The antibody Fv covered a largely helical surface of a bacterial polymerase beta nucleotidyltransferase domain-containing protein. Two helical stretches and nearby loops presented leucine and tyrosine side chains, a histidine, several charged residues and exposed backbone. All structures and binding outcomes described here were computed rather than measured.

Target sequence: MKYGLKDKYLKEIIKVLNGYKEIDEAVLFGSRALGNYKNTSDIDIALKGKSVTNFLTASLKSKIEDESIIPYFFDFIAYDKLNHRDLMEHIDKYGIRIYKRDDN

Starting Fv: VH: QVQLVQSGAEVKKPGASVKVSCKASGYTFTDYYMHWVRQAPGQGLEWMGYINPHDGETSYHQNFKDRVTMTRDTSISTAYMELSRLRSDDTAVYYCARNLIPLTIVHFLGIWGQGTTVTVSS VL: DIVMSQSPSSLSASVGDRVTITCKSSQSLYDKWDKVNLLAWYQQKPGKSPKLLIYWASQLESGVPDRFSGSGSGTDFTLTISSLQPEDFATYYCQQTKDGATFGQGTKLEIK

Predicted structure:
Amino acid sequence: MKYGLKDKYLKEIIKVLNGYKEIDEAVLFGSRALGNYKNTSDIDIALKGKSVTNFLTASLKSKIEDESIIPYFFDFIAYDKLNHRDLMEHIDKYGIRIYKRDDN
Amino acid sequence: QVQLVQSGAEVKKPGASVKVSCKASGYTFTDYYMHWVRQAPGQGLEWMGYINPHDGETSYHQNFKDRVTMTRDTSISTAYMELSRLRSDDTAVYYCARNLIPLTIVHFLGIWGQGTTVTVSS
Amino acid sequence: DIVMSQSPSSLSASVGDRVTITCKSSQSLYDKWDKVNLLAWYQQKPGKSPKLLIYWASQLESGVPDRFSGSGSGTDFTLTISSLQPEDFATYYCQQTKDGATFGQGTKLEIK
């Protein structure tokens, strides 16, 4: 169990992310990355990729919450579309990369 | 259950090196950052740096970065701290300490080894 | 480097007293995104390893008596022992983790 999540859920998250060619990397952030999470905490993920849009993040949230075995709410953000430098720096410092495309 | 057991006391001459070991048990060694902290007689705690046992990446405090090397052997769940070019003011108890929280750079030191006394005398 | 300054350097108190120890950081330790402070308190008894008491500035570690509490935010933090016990004779350290894991100089608590 990592980040307060069973290994099967982490594997499922990575599997779903890998289905989107637009996503180059996924970075866990927020309370689960810092370690101050509660059992009910959301899963905060920053998606890196030039083609990752706010529409894609909303579509992904819908897919993973409605169609998977994962019993948590997600907050996906498009990292390359952020215009909030302090949040980007926070993600860069405390974020944990959970997925990178081309790790074949 | 979770335990950090350090190597025994050392006596060294100025100019020598010392390598202290810290054997971990009772948890997944590669999931937690390992730190080294020293304490000179009658003095406070001095953070020396950490190693990420998963990939071997290190971060050293500026005061030690030119003399300290932190390594690990994942096959025996053991971390090492080597301090070179020893001086008499390196006389201290050296502790290994593990992060409370796995996989994060938020470093709260939840588990401590028993300490290793290193004496540097001419 | 983030400098951690503790006050007082030492103090004496009687069993049953309320004791406070302060810690000041040269930089804010507050993380506004998760609304937590990157500060811990440790207890060390003579000849023993340090023991984590409090993390996130105010969260008690498992097995720590509830007479210990932590408070503060940003740059100013306080460790309080509400009713001092004989076993609380020790040196107390604050530690920041915004950058590395550096400690304050310590506060020696002597019990009469």
């Amino acid at each position: 169990m990592k980040y307060g999540l069973k290994d099967k859920y982490l594997k499922e998250i990575i599997k779903v992310l890998n289905g989107y060619k637009e996503i180059d990397e996924a970075v866990l952030f927020g309370s689960r990355a810092l370690g101050n999470y509660k059992n009910t905490s959301d899963i905060d993920i920053a998606l890196k990729g030039k083609s990752v849009t706010n529409f894609l993040t909303a579509s992904l949230k819908s897919k993973i919450e409605d169609e998977s075995i994962i019993p948590y709410f997600f907050d996906f953000i498009a990292y390359d579309k952020l215009n909030h430098r302090d949040l980007m720096e926070h993600i860069d410092k405390y974020g944990i990369r959970i997925y990178k495309r081309d790790d074949n | 259950q979770v335990q950090l057991v350090q190597s025994g006391a050392e006596v060294k001459k100025p100019g020598a090196s010392v390598k202290v070991s810290c054997k971990a048990s009772g948890y997944t060694f590669t999931d937690y950052y390992m730190h080294w902290v020293r304490q000179a007689p009658g003095q406070g705690l001095e953070w020396m740096g950490y190693i990420n046992p998963h990939d071997g990446e290190t971060s050293y405090h500026q005061n030690f970065k030119d003399r300290v090397t932190m390594t690990r052997d994942t096959s025996i769940s053991t971390a090492y701290m080597e301090l070179s070019r020893l001086r008499s003011d390196d006389t201290a108890v050296y502790y290994c300490a593990r992060n409370l929280i796995p996989l994060t750079i938020v470093h709260f030191l939840g588990i401590w080894g028993q300490g290793t006394t290193v004496t540097v005398s001419s | 480097d983030i400098v951690m300054s503790q006050s007082p350097s030492s103090l004496s108190a009687s069993v049953g007293d309320r004791v406070t120890i302060t810690c000041k950081s040269s930089q804010s330790l507050y993380d506004k995104w998760d609304k937590v402070n990157l500060l811990a308190w440790y207890q060390q008894k003579p000849g023993k390893s340090p023991k984590l008491l409090i993390y996130w500035a105010s969260q008690l570690e498992s097995g720590v008596p509830d007479r210990f509490s932590g408070s503060g935010s940003g740059t100013d933090f306080t460790l309080t022992i509400s009713s001092l016990q004989p076993e609380d004779f020790a040196t107390y350290y604050c530690q920041q983790t915004k950058d590395g894991a550096t400690f304050g100089q310590g506060t020696k608590l002597e019990i009469k």

Numbering is sequential along each chain, not by an antibody scheme. Binder residues are marked VH or VL, and all others belong to the target. At the start, CDR-L1 lay against Leu34, Leu87 and His90, while CDR-H3 reached from Lys2 and Tyr3 to Lys93 and Tyr94. Each trial was compared with the baseline, the best design up to that point.

## Trial 1: VL W56S

VL W56S put serine in place of a CDR-L2 tryptophan that rested against Leu34 and Asn36. The replacement appeared to leave predicted affinity far lower. The variant could not be placed reliably on the target, but a small polar side chain probably offered Leu34 too little nonpolar cover.

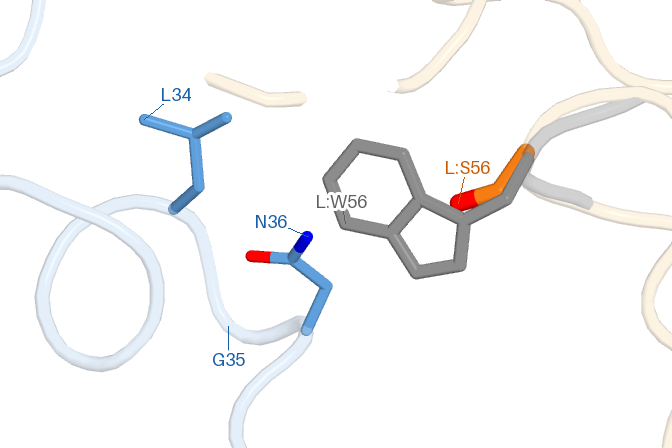
VL W56S, overlaid on the earlier design's pose near Leu34, Gly35 and Asn36, with the old side chain gray, the new one orange and target residues blue. Only one of the repeated predictions is pictured each time, with dashes for its possible hydrogen bonds; the text goes by what most predictions agree on, which may be fewer bonds.

## Trial 2: VH L103V and VL D34Y

VH L103V shortened a CDR-H3 leucine touching Lys2 and Tyr3. VL D34Y replaced a CDR-L1 aspartate that met Gly30 and Leu34 and hydrogen-bonded to His90 and the Ser31 backbone. Under these replacements, the modelled interface became weaker. No dependable binding geometry emerged, and either shorter reach or lost hydrogen bonds could have been responsible.

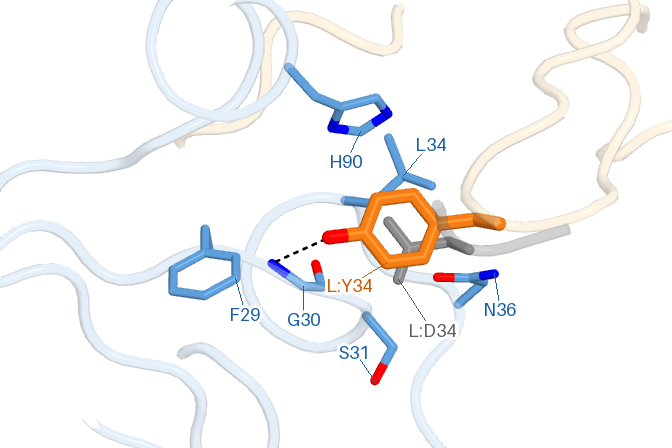
VL D34Y near Gly30, Ser31, Leu34 and His90.

## Trial 3: VL D31T and W33N

In CDR-L1, VL D31T replaced a hydrogen-bond partner of His90, and VL W33N removed a ring lying against Leu87 and His90. The predicted consequence for complex formation was a large loss. The variant's position was uncertain. Losing the broad indole surface was a plausible cause, though the two effects were not separated.

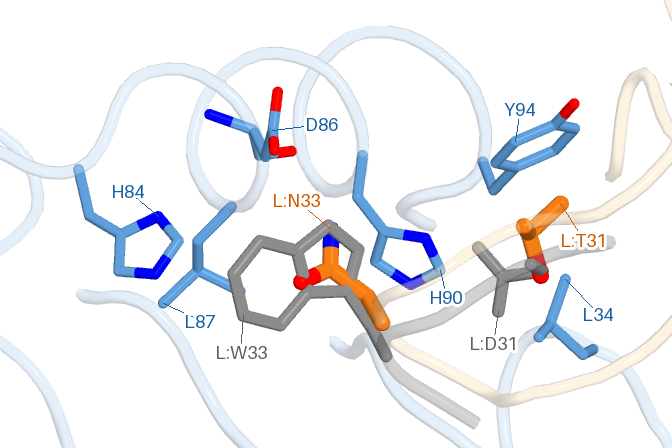
VL W33N and D31T near Leu34, Leu87, His90 and Tyr94.

## Trial 4: VL D31L

VL D31L exchanged that same aspartate, hydrogen-bonded to His90, for leucine. Set against the baseline, the variant was predicted to bind more tightly, and it was carried forward. The leucine settled against Leu34 and Tyr94, while VH Val106 lost contact with Leu34. Nonpolar packing apparently suited this position better than a carboxylate, which is costly to withdraw from water.

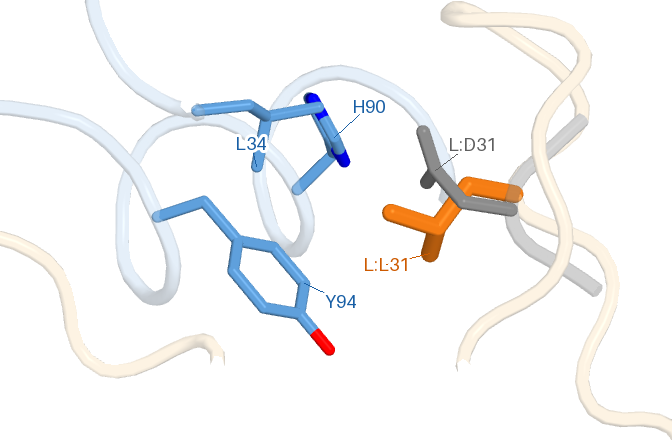
VL D31L with Leu34, His90 and Tyr94.

## Trial 5: VL D34P and V36I

VL D34P replaced the aspartate that touched Gly30 and Leu34 and hydrogen-bonded to His90, while VL V36I enlarged a CDR-L1 valine grazing Leu34 and Asn36. The pair seemed to leave computed affinity lower. Both new residues met Leu34, and VL Lys32 and VL Trp33 gained contacts, but the His90 bond was gone. The added packing probably could not make up for it.

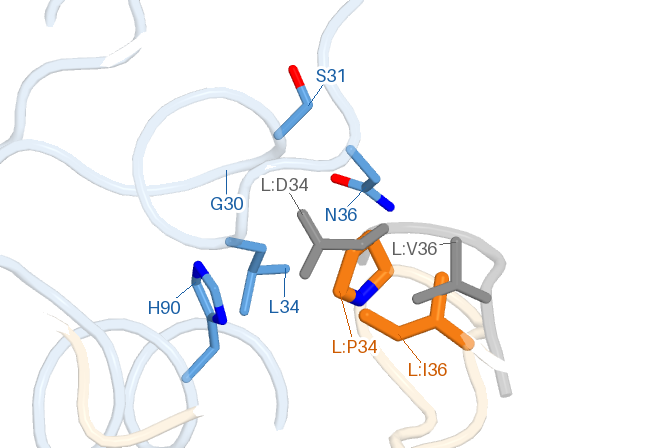
VL D34P and V36I near Gly30, Leu34, Asn36 and His90.

## Trial 6: VL W33L

VL W33L substituted leucine for the tryptophan against Leu87 and His90. With this replacement, the predicted interface weakened. Leucine reached the same residues, so the contacts alone did not explain the loss. A broad, flat ring may have covered them more fully.

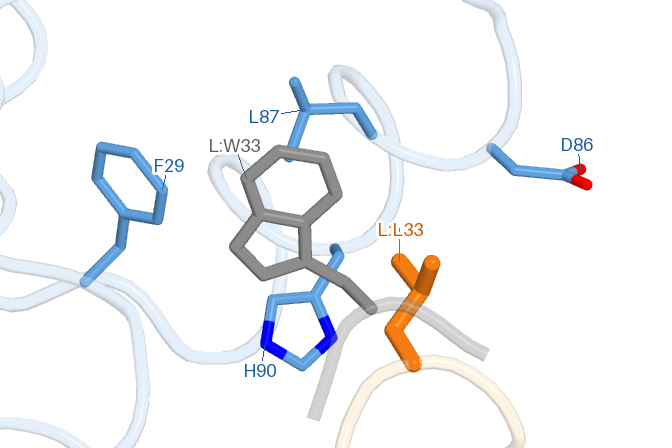
VL W33L beside Phe29, Asp86, Leu87 and His90.

## Trial 7: VL D34F and W56D

VL D34F replaced the aspartate bonded to His90, and VL W56D replaced the tryptophan over Leu34 and Asn36. For complex formation, the computed result was a large loss. The phenylalanine made extensive contacts, including Phe29, Ala33, His90 and Tyr94, while VL Asp56 only brushed Asn36. Elsewhere, VH Leu103 left Tyr3 and VL Lys98 lost its bond to Lys93. A charge near Leu34, or a ring that disturbed the overall fit, may have outweighed the new packing.

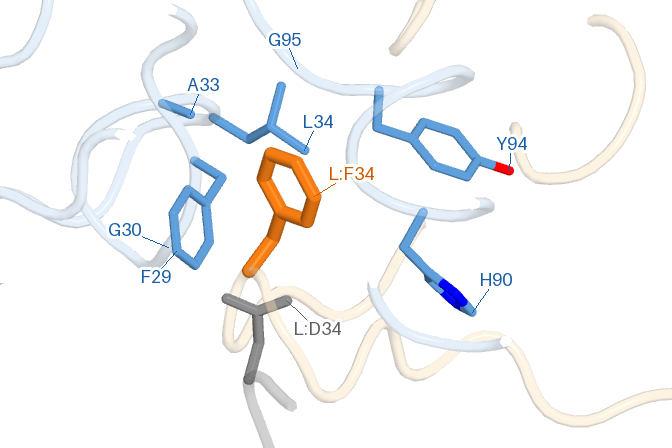
VL D34F among Phe29, Gly30, Ala33, Leu34, His90 and Tyr94.

## Trial 8: VL D34A

VL D34A, made alone, trimmed away the carboxylate beside Gly30, Leu34 and His90. Compared with the baseline, this variant was expected to bind more weakly. Alanine scarcely reached Leu34 and His90, although VL Trp33 gained contact with Gly30. This suggested that the aspartate's fit and hydrogen bonding mattered in their own right.

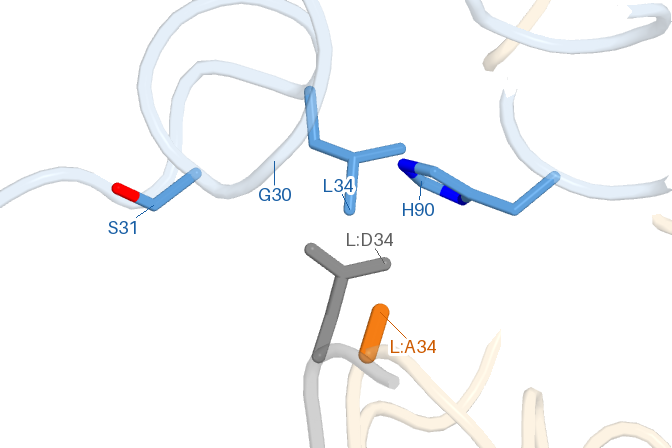
VL D34A with Gly30, Ser31, Leu34 and His90.

## Trial 9: VL L31F and K98D

VL L31F enlarged the leucine against Leu34 and Tyr94, and VL K98D reversed the charge of a CDR-L3 lysine whose backbone bonded to Lys93. Together they appeared to leave predicted affinity far lower. No trustworthy model of the complex resulted. Crowding by the ring and repulsion between the new aspartate and Glu89 were both possible causes.

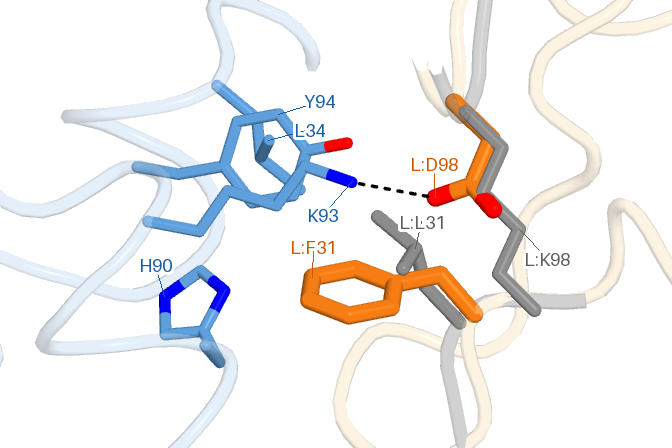
VL L31F and K98D near Leu34, His90, Lys93 and Tyr94.

## Trial 10: VL W56V

VL W56V put valine in place of the tryptophan covering Leu34 and Asn36. Under this replacement, the modelled interface became neither clearly stronger nor weaker, and the baseline kept tryptophan. Valine only skimmed both residues. CDR-H3 gained contacts with Lys2 and Tyr3 through VH Ile101 and VH Pro102, but VH Leu103 left Tyr3 and VH Ile105 left Tyr94. Valine's nonpolar character, or this rearrangement, may explain why it was tolerated when serine was not.

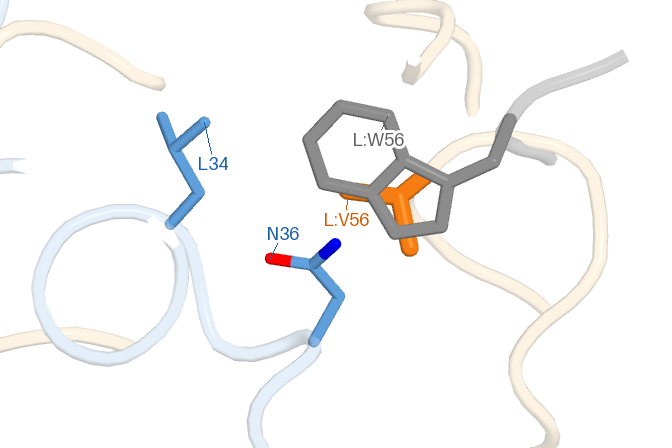
VL W56V beside Leu34 and Asn36.

## Trial 11: VH I105R and VL K98Y

VH I105R replaced a CDR-H3 isoleucine resting on Lys93 and Tyr94, and VL K98Y replaced the lysine whose backbone bonded to Lys93. Against the baseline, the variant was predicted to bind more tightly, and both replacements were kept.

The arginine hydrogen-bonded to the Gly95 backbone. The tyrosine lay against Lys93, hydrogen-bonded to Glu89 and made backbone bonds to Lys93 and Tyr94. VH Thr104 also gained bonds to the backbone of Ala33 and Leu34, and VH Val106 regained Leu34. Long side chains with hydrogen-bonding tips probably suited this polar edge, but neither could be credited alone.

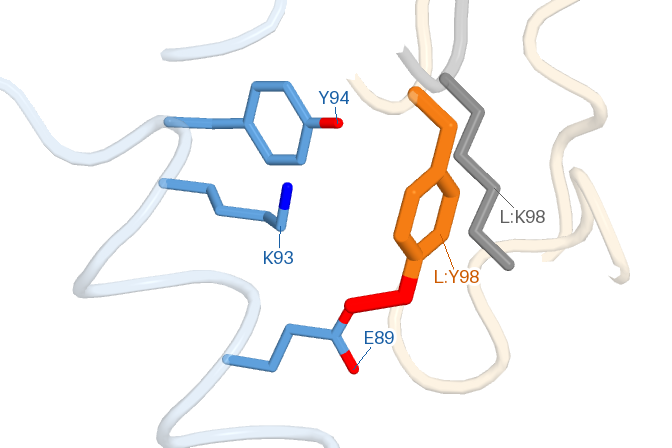
VL K98Y with Glu89, Lys93 and Tyr94.

## Trial 12: VH I101D and VL D99K

VH I101D replaced a CDR-H3 isoleucine lying on Gly35, and VL D99K reversed a CDR-L3 charge at the fringe of Lys93. The predicted effect on complex formation was a large loss. The new aspartate hardly met Gly35, and the new lysine found no steady partner. Lost packing over the glycine or repulsion from Lys93 could have contributed.

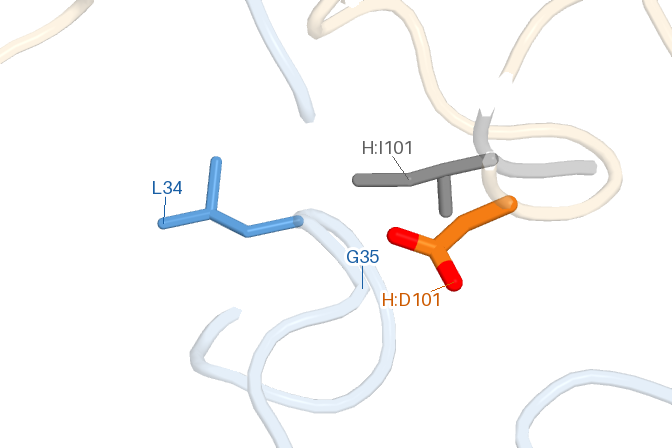
VH I101D beside Leu34 and Gly35.

## Trial 13: VL L31F

VL L31F, now made alone, replaced a leucine that touched Tyr94 in this baseline. It seemed to leave computed affinity lower. The ring reached both His90 and Tyr94, and VL Thr97 gained a backbone bond to Tyr94, so the contacts offered no clear explanation. Phenylalanine may have been too bulky or rigid for the space.

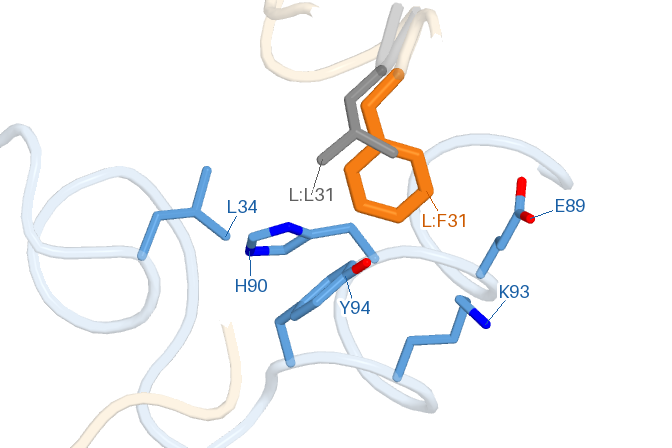
VL L31F near Leu34, His90 and Tyr94.

## Trial 14: VL D34Q and D99E

VL D34Q replaced the aspartate that met Leu34 and hydrogen-bonded to His90, while VL D99E lengthened the aspartate grazing Lys93. Under this pair, the predicted interface became weaker. Glutamine touched Gly30 and Leu34 without bonding to His90, and glutamate remained at the margin of Lys93. The missing bond was the likelier cause, in keeping with the alanine variant.

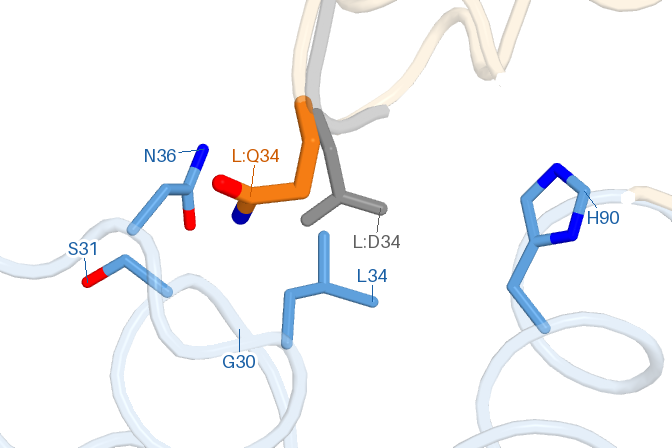
VL D34Q with Gly30, Ser31, Leu34 and His90.

## Trial 15: VH H54E and L103F

VH H54E changed a CDR-H2 histidine with no steady target contact, and VH L103F replaced the leucine against Lys2 and Tyr3. Relative to the baseline, the variant was predicted to bind more tightly, and both replacements were kept. Phenylalanine retained the same partners, glutamate made no lasting contact, and VH Thr104 added packing against Leu34. An aromatic ring may have fitted Tyr3 better, although an indirect effect of the glutamate could not be excluded.

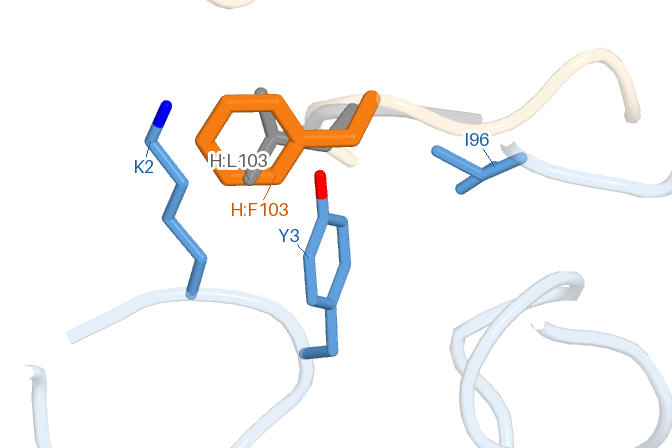
VH L103F beside Lys2, Tyr3 and Ile96.

## The final design

The best design carried VH H54E, L103F and I105R with VL D31L and K98Y. Its interface was modelled with confidence, and its predicted binding was far better than that of the start.

Final Fv: VH: QVQLVQSGAEVKKPGASVKVSCKASGYTFTDYYMHWVRQAPGQGLEWMGYINPEDGETSYHQNFKDRVTMTRDTSISTAYMELSRLRSDDTAVYYCARNLIPFTRVHFLGIWGQGTTVTVSS VL: DIVMSQSPSSLSASVGDRVTITCKSSQSLYLKWDKVNLLAWYQQKPGKSPKLLIYWASQLESGVPDRFSGSGSGTDFTLTISSLQPEDFATYYCQQTYDGATFGQGTKLEIK

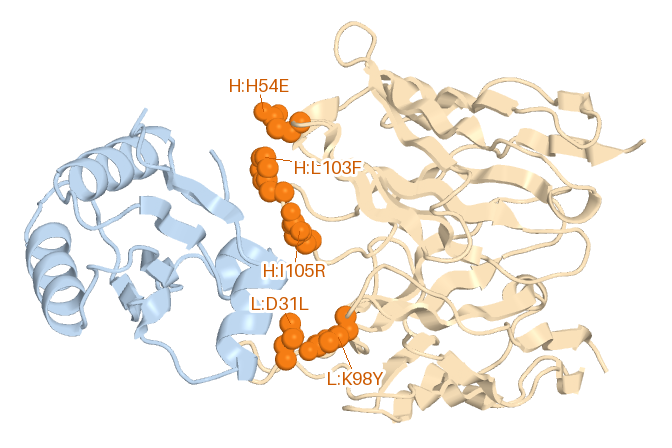
The whole final complex, with the target pale blue, the binder pale orange and side chains that differ from the start as orange spheres.

## What the target asked of a binder

The predictions favored nonpolar cover around Leu34 and Tyr94, with leucine at VL 31 preferred to aspartate or phenylalanine. They also favored tryptophan at VL 33 against Leu87, and tryptophan or valine at VL 56. Amid this packing, VL 34 did best as aspartate, which hydrogen-bonded to His90 in earlier baselines and to the Ser31 backbone in the final model.

Around that core, the favored design had isoleucine at VH 101 over Gly35, threonine at VH 104 bonding to target backbone, and an aromatic ring at VH 103 against Lys2 and Tyr3. Arginine at VH 105 and tyrosine at VL 98 lay against Tyr94 and Lys93, though their bonds to Gly95 and Glu89 were absent from the final model. These outer preferences were less certain, because VH 104 was never varied and the others changed only in pairs.

The predictions argued against serine at VL 56, smaller side chains at VL 33 and every substitute tried at VL 34. More tentatively, they disfavored aspartate at VH 101, VL 56 or VL 98, and lysine at VL 99. Additional contacts alone were no guarantee of better predicted binding.